# Antibody variants against a MarR-type protein

Target, an HTH marR-type domain-containing protein: MESRDDLLKLENQLCFALVTAARNVVSIYRPVLDPLGLTHPQYLVMLALWEQSPRSLGELADELAMEPATLSPLVKRLEAQGRVSRTRRADDERVLDIALTADGMSLRARALEVPGQIMARVGMDAAQLAALRDGLAPFAGRRPD

Starting antibody Fv: VH: QVQLQESGPGLVKPSETLSLTCTVSGFNVALYSKHWVRQAPGKGLEWLGVIFLGDITFYNTPFTSRLTISVDTSKNQFSLKLSSVTAADTAVYYCARSELYAIAHWGQGTLVTVSS VL: EIVLTQSPDFQSVTPKEKVTITCRASQSVNFWLHWYQQKPDQSPKLLIKHATELESGIPSRFSGSGSGTDFTLTINSLEAEDAATYYCQQTKLDLETFGQGTKLEIK

Predicted structure:
Amino acid sequence: MESRDDLLKLENQLCFALVTAARNVVSIYRPVLDPLGLTHPQYLVMLALWEQSPRSLGELADELAMEPATLSPLVKRLEAQGRVSRTRRADDERVLDIALTADGMSLRARALEVPGQIMARVGMDAAQLAALRDGLAPFAGRRPD
Amino acid sequence: QVQLQESGPGLVKPSETLSLTCTVSGFNVALYSKHWVRQAPGKGLEWLGVIFLGDITFYNTPFTSRLTISVDTSKNQFSLKLSSVTAADTAVYYCARSELYAIAHWGQGTLVTVSS
Amino acid sequence: EIVLTQSPDFQSVTPKEKVTITCRASQSVNFWLHWYQQKPDQSPKLLIKHATELESGIPSRFSGSGSGTDFTLTINSLEAEDAATYYCQQTKLDLETFGQGTKLEIK
Repeated sequence: MESRDDLLKLENQLCFALVTAARNVVSIYRPVLDPLGLTHPQYLVMLALWEQSPRSLGELADELAMEPATLSPLVKRLEAQGRVSRTRRADDERVLDIALTADGMSLRARALEVPGQIMARVGMDAAQLAALRDGLAPFAGRRPD
Repeated sequence: QVQLQESGPGLVKPSETLSLTCTVSGFNVALYSKHWVRQAPGKGLEWLGVIFLGDITFYNTPFTSRLTISVDTSKNQFSLKLSSVTAADTAVYYCARSELYAIAHWGQGTLVTVSS
Repeated sequence: EIVLTQSPDFQSVTPKEKVTITCRASQSVNFWLHWYQQKPDQSPKLLIKHATELESGIPSRFSGSGSGTDFTLTINSLEAEDAATYYCQQTKLDLETFGQGTKLEIK
């Protein structure tokens, strides 16, 4: 009974734990990101652009481990909000470059408050968070087939 | 519950450094935006600066050469140092903390007088 | 730098009246505008955040409106305890600023 039931129980599946944790983490971000006017995926796009702007759509997709089809509507919404601009690259018009606007850059000042507010809501210290991130390393990034 | 309390000398001589400490309770001092705001007698509120996670600071333009805000996580405190003070720096000084990008928590304030 | 200009600087008011205070920004702050109340010899108290959002524990007679450059704080039925100085604050930029204040006194 125990080993048979334990092996296939949903609560013992690593895949369920990871998926559930990801949903819960996004939910924790919502009250902090709502005043910024950002969904969690949009916040990730902004993080990448604050590190380096401009970036091509392809470069962003690779860095964020997203399909371009998933990323494109997010960028389009950010453009409609005045946070980014999309332009064709001057020396290769097949490349679509994404750049911060002045409003998108100024939002960075408020976004510096996000990590601390999330850490406070999660209730983990820096050592606990580092240990958790290290444990997730085998699943991080884009995996080869 | 969140509490903030300023402490430090109430009298500072001109040209010396004004030094204040904010002792906090009910939260980890490292994790929130922490502000210093002052109010000269009979005047309005003047924002001095902010410090948040990673010791990142922004200072109001008139104070960039004279102001230092720092955090001591072991004591759950953050502090203000304002160098080369004059009578114009006489004010009530408030420490404060943001909640969701607005300053929701304020200390009770401490008067600092700059006089010979 | 974003300058916030409040109007009026001073107003003498009668209890139970509707009172409006305005704050004008020198450039758009979108919704990054907050309102504070300060009674004599007390610390400021957050009333309204993000232009329109009532802070927990603040009486419902207070409300905020506006976006961009023009903002209003409204007290729908003034109480005697509302005699105070009111400040707007912008947090659009990394250099935050306060308005000069509006003092309300009871007639």

The site is helical and spans two stretches of the target, P31 to L36 and D103 to R121. It mixes nonpolar residues such as V32, P35, L36 and L112 with the charged D103, R110 and E113. Antibody residues carry H: for the heavy chain or L: for the light chain and are numbered sequentially along each, while target residues have no prefix.

Every complex here is modelled and every outcome is a prediction, with nothing measured. Each variant is made from and compared with the current lead, initially the starting design.

## 1. What does H:E99W + L:K92T do?

Computed binding goes down sharply. In the current lead, H:E99 in CDR-H3 only grazes Q117, while L:K92 in CDR-L3 forms a salt bridge with D103. The variant cannot be placed reliably on the target, so its contacts are unknown. Threonine lacks the charge for that bridge and tryptophan may crowd the heavy loop, so either swap could be responsible.

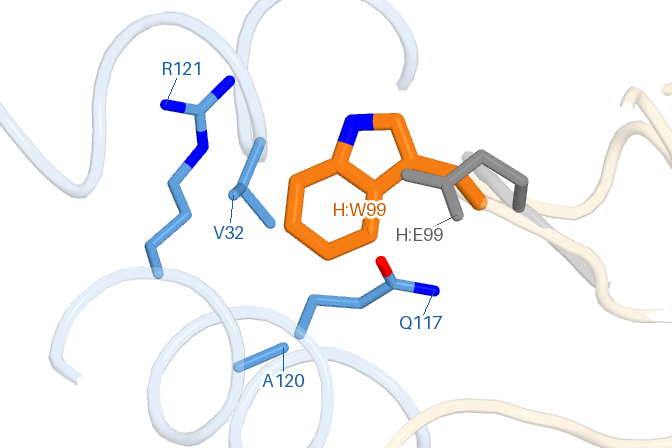
H:E99W is shown near V32, Q117, A120 and R121, with the old side chain gray, the new one orange and target residues blue. These views use one predicted model apiece and draw its polar contacts as dashes; the text goes by what most predictions agree on, which may be fewer bonds.

## 2. How does H:Y101F fare?

It is predicted to bind far worse. H:Y101 in CDR-H3 lies against V32, P35, L36, R110 and E113 and hydrogen-bonds to the backbone of V32. Phenylalanine keeps the ring but lacks the hydroxyl, and no dependable complex emerges. This suggests that the hydrogen bond helps seat the ring in the starting design.

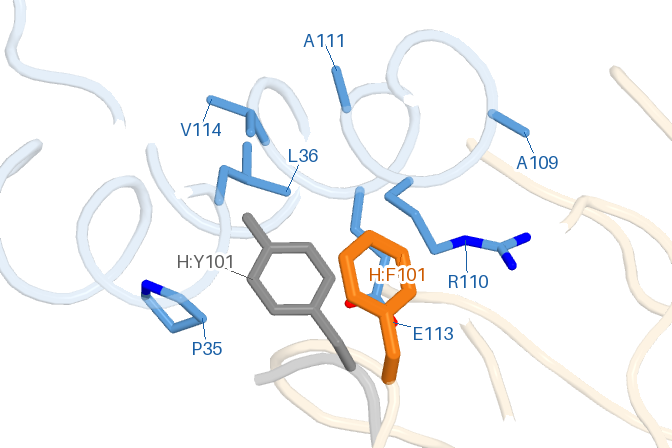
H:Y101F is shown among target residues including P35, L36, R110 and E113.

## 3. What happens with H:L31V + H:Y101F?

Computed binding drops steeply, and the antibody's placement is uncertain. H:L31 in CDR-H1 normally rests on G116, M119 and A120, which the shorter valine might reach less well. However, H:Y101F alone already causes a large fall, so this variant says little about valine.

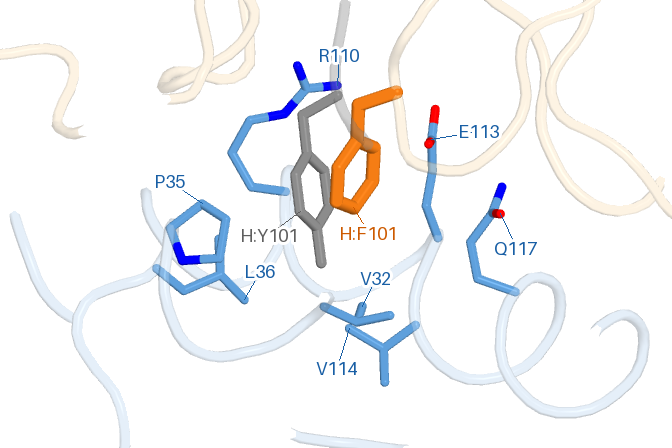
The H:Y101F swap appears with nearby V32, P35, L36, R110 and E113.

## 4. How does H:E99R + H:Y101F compare?

This pair is also predicted to bind far worse, with no clear binding arrangement. H:E99R reverses the charge of a residue that just brushes Q117. The missing hydroxyl at H:101 could account for the result, leaving the effect of arginine unresolved.

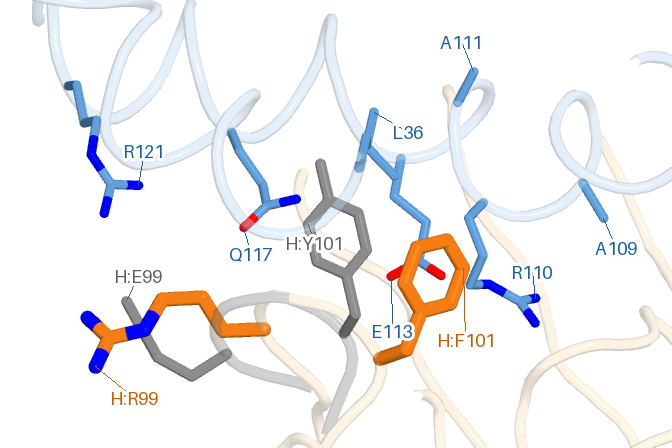
H:E99R + H:Y101F is laid onto the current lead's pose near L36, R110, E113, Q117 and R121.

## 5. What comes of H:Y101W + L:E96W?

Computed binding goes down by a wide margin, and the new contacts cannot be trusted. Tryptophan at H:101 is bulkier than tyrosine and has no hydroxyl to offer the V32 backbone. In CDR-L3, replacing L:E96 removes the charge that pairs with R110. Both original residues meet R110, so either large ring could plausibly disturb that area.

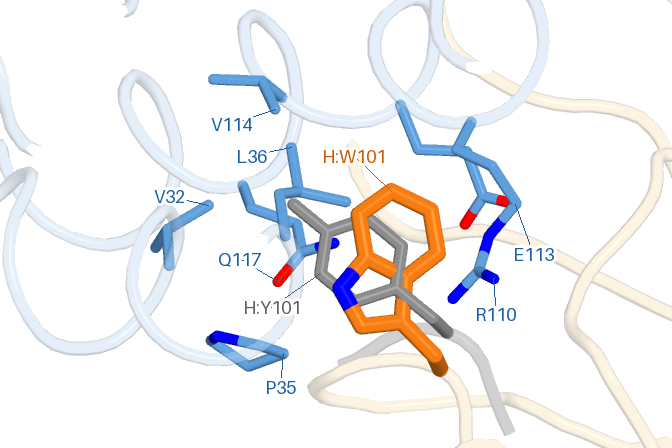
H:Y101W is drawn with V32, P35, L36, R110 and E113 around it.

## 6. What is the effect of H:S33A + L:D94E?

Computed binding goes up, and this variant becomes the current lead. H:S33 in CDR-H1 touches and hydrogen-bonds to E113, whereas alanine keeps only the packing. L:94 in CDR-L3 skims A109 both before and after, and elsewhere L:F31 loses its contact with P35.

These contacts do not explain the gain. A partly buried hydroxyl may cost more to strip of water than its bond repays, but neither swap is tested alone.

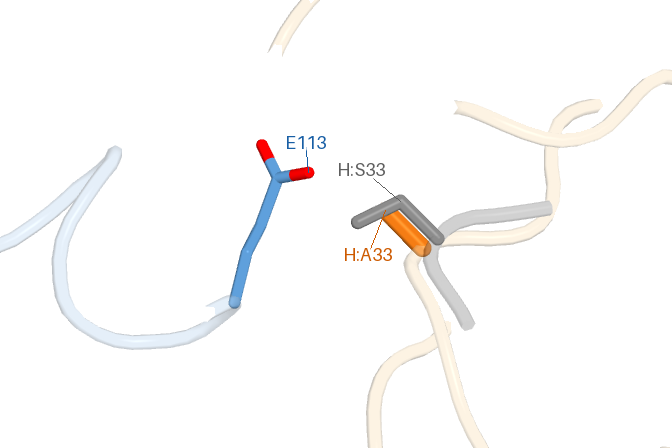
H:S33A is shown beside target residue E113.

## 7. What does L:T91N change?

The variant is predicted to bind better and takes over as the current lead, keeping H:S33A + L:D94E. At L:91 in CDR-L3, threonine and asparagine both lie against R110 and make a backbone hydrogen bond with it. The gain belongs to this swap, although the unchanged contacts do not reveal why. An amide may simply suit the polar surroundings of the arginine.

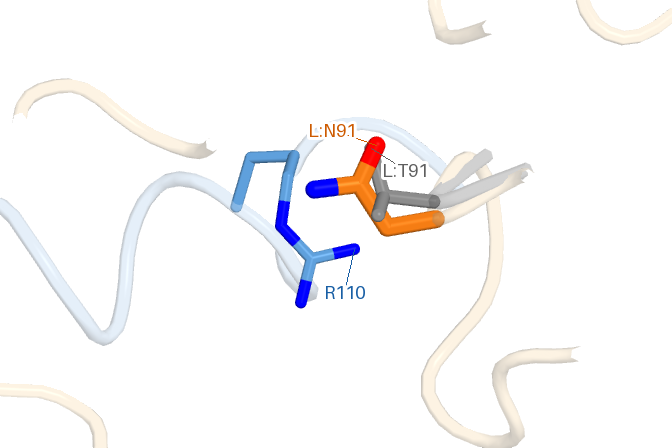
L:T91N is shown next to target residue R110.

## 8. Where does L:N30S land?

Computed binding stays about level, and the swap is not kept. L:N30 in CDR-L1 makes only glancing contact with D103, and serine has no consistent partner on the target. The asparagine therefore seems to contribute little in the current lead.

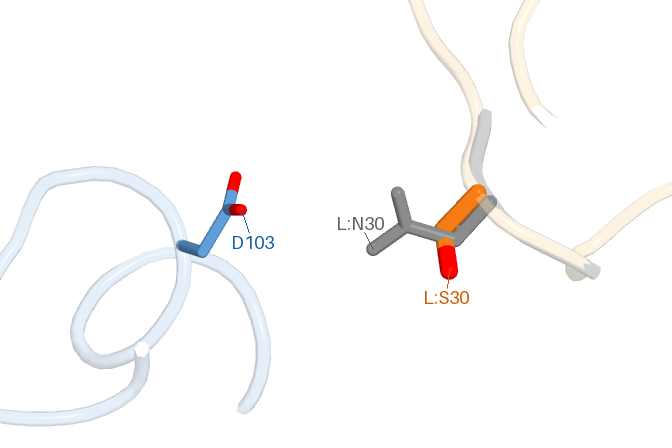
L:N30S is drawn with target residue D103.

## 9. How does H:F52W + H:Y101D turn out?

It is predicted to bind far worse and has no reliable docked position. H:F52 in CDR-H2 sits against L112 and E113, where tryptophan would need more room. Aspartate at H:101 removes the ring covering V32, P35 and L36 and would bring negative charge near E113. That looks the harsher change, though this variant cannot separate them.

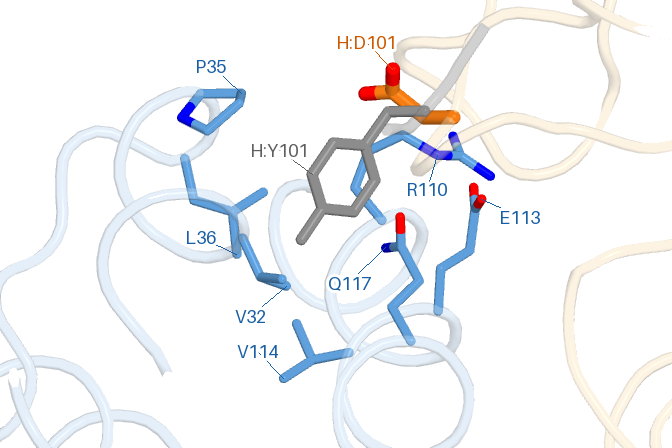
H:Y101D is overlaid on the current lead's pose among V32, P35, L36, R110 and E113.

## 10. What follows from H:Y101D + L:F31Y?

Computed binding falls a long way, leaving the structure of the complex in doubt. L:F31 in CDR-L1 touches P35 again in the current lead, and tyrosine would preserve its ring. The likelier cause is the loss of H:Y101's broad packing and its bond to V32.

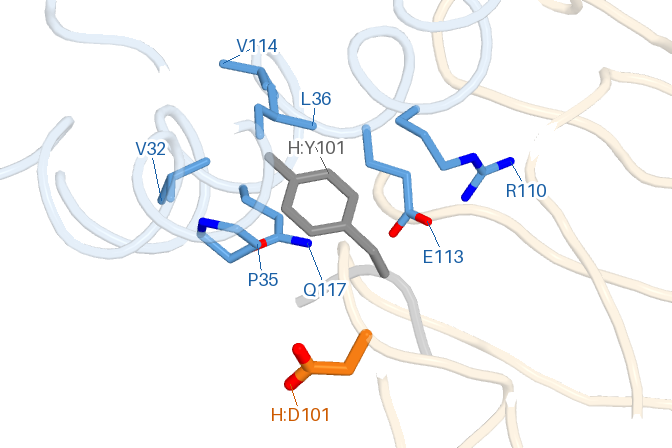
H:Y101D appears with target residues including V32, P35, L36 and E113.

## 11. What about H:F52K + L:L93E?

Predicted binding is much worse, and no convincing complex forms. Lysine replaces the ring lying on L112 and E113 with a flexible, charged chain, probably a poor partner for leucine even with a glutamate nearby. L:L93 in CDR-L3 makes a backbone hydrogen bond with R110, which glutamate could in principle retain. Its added charge may still share the blame.

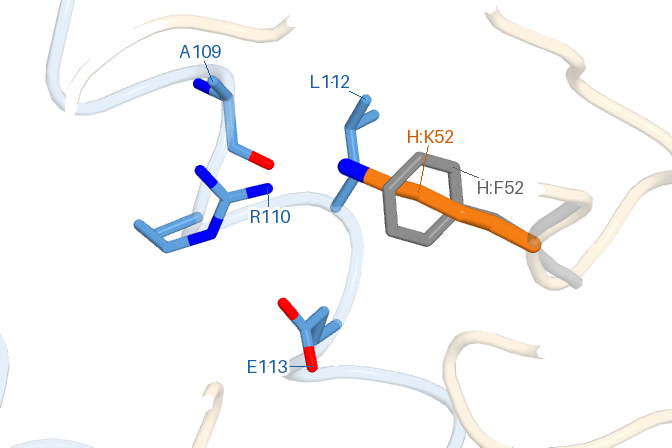
H:F52K is laid onto the current lead's pose beside A109, R110, L112 and E113.

## 12. How does H:Y101F + L:K92Y perform?

Computed binding is essentially unchanged, so the current lead stays. H:F101 loses the hydrogen bond to V32 but keeps the tyrosine's packing partners and adds V114. L:Y92 trades the D103 salt bridge for hydrogen bonds to D103 and S106, still resting against S106. In addition, L:N30 gains a hydrogen bond to D103 and L:L93 settles against S106.

These light-chain contacts may offset the missing hydroxyl. The current lead also carries swaps absent from the earlier H:Y101F variants, so the tolerance cannot be assigned to L:K92Y alone.

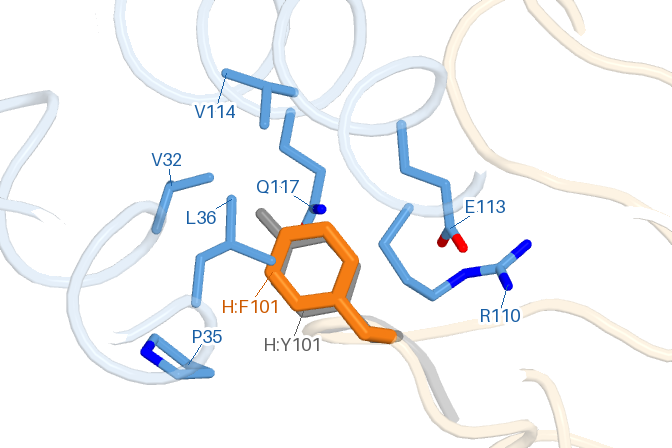
H:Y101F is shown amid V32, P35, L36, R110, E113 and V114.

## 13. What does H:Y101D do alone?

Computed binding goes down heavily, with no trustworthy placement on the target. A short, charged side chain probably cannot replace tyrosine's packing on V32, P35 and L36 or its bond to the V32 backbone. This swap alone is enough to account for the losses in variants 9 and 10, so H:F52W and L:F31Y remain unjudged.

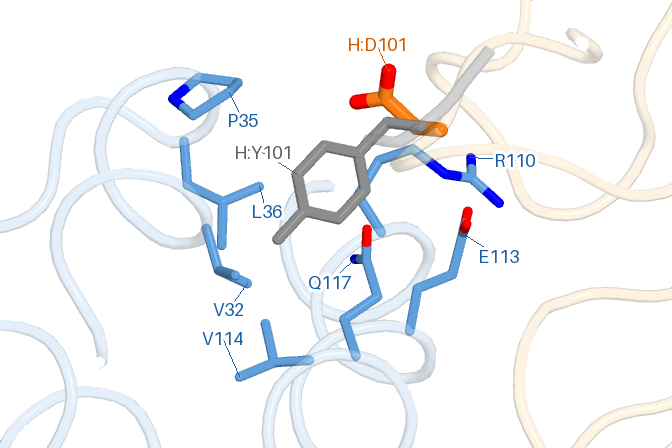
H:Y101D is superimposed on the current lead's pose near V32, P35, L36, R110 and E113.

## 14. What results from L:F31K + L:L93G?

The variant is predicted to bind better, and both swaps pass into the current lead. L:F31 leans on P35, whereas lysine there has no lasting target contact. Glycine at L:93 preserves the backbone hydrogen bond with R110, while neighbouring L:E94 stops packing against A109.

Lost contacts alone do not explain an improvement. Glycine may let CDR-L3 relax, and lysine may suit a water-exposed edge, but their separate contributions are unknown.

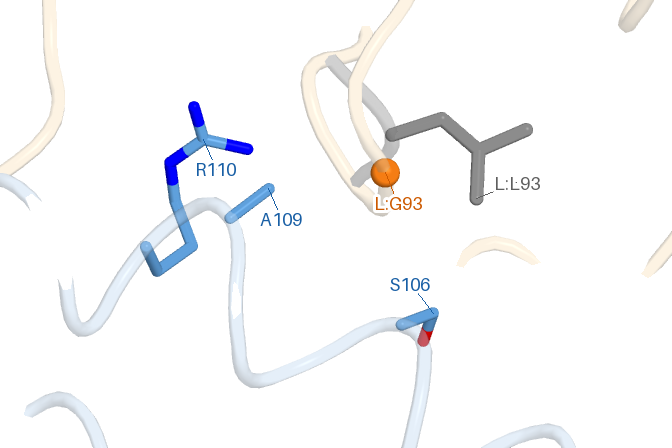
L:L93G is drawn alongside S106, A109 and R110.

## 15. How does L:G93N + L:E96D measure up?

Computed binding holds roughly steady, and neither swap is carried forward. Asparagine at L:93 keeps the backbone bond with R110, as leucine and glycine do. Aspartate at L:96, a carbon shorter than glutamate, loses the R110 salt bridge and finds no stable contact. Either that bridge adds little here or the other swap makes up for it.

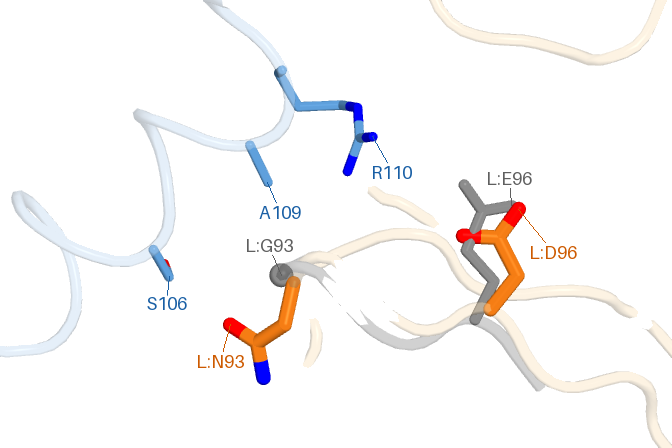
L:G93N + L:E96D is shown with S106, A109 and R110.

## Which design ranks highest?

Variant 14 does, carrying H:S33A + L:F31K + L:T91N + L:L93G + L:D94E. It is predicted to bind far better than the start, and its interface is modelled with confidence.

Its sequence: VH: QVQLQESGPGLVKPSETLSLTCTVSGFNVALYAKHWVRQAPGKGLEWLGVIFLGDITFYNTPFTSRLTISVDTSKNQFSLKLSSVTAADTAVYYCARSELYAIAHWGQGTLVTVSS VL: EIVLTQSPDFQSVTPKEKVTITCRASQSVNKWLHWYQQKPDQSPKLLIKHATELESGIPSRFSGSGSGTDFTLTINSLEAEDAATYYCQQNKGELETFGQGTKLEIK

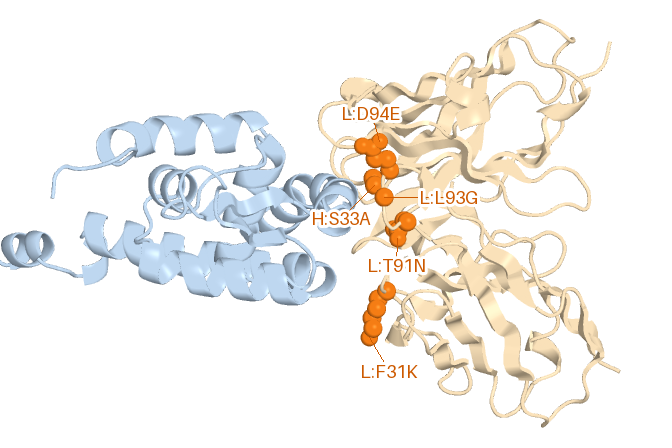
The whole final complex is shown with the target pale blue, the binder pale orange and side chains that differ from the start as orange spheres.

## What does this target want from a binder?

The predictions favor tyrosine at H:101, with its ring spanning both stretches of the site and a hydrogen bond to the V32 backbone. Nonpolar and aromatic side chains carry much of the remaining interface: H:F52, H:I56 and H:F58 on L112, H:L31 on G116, M119 and A120, H:L100 on V32, and L:W32 on L36, L107 and R110. None of these supporting residues is varied alone.

Around R110, the predictions prefer asparagine to threonine at L:91, and the best design keeps backbone bonds at L:91 and L:93 along with glutamate at L:96. Lysine or tyrosine at L:92 can partner D103. Alanine at H:33 with glutamate at L:94, and lysine at L:31 with glycine at L:93, are favored as pairs.

The clearest thing to avoid is aspartate at H:101, and phenylalanine there is tolerated in only one setting. The predictions also disfavor the paired swaps that put charges at H:52 and L:93, tryptophans at H:101 and L:96, or tryptophan at H:99 with threonine at L:92.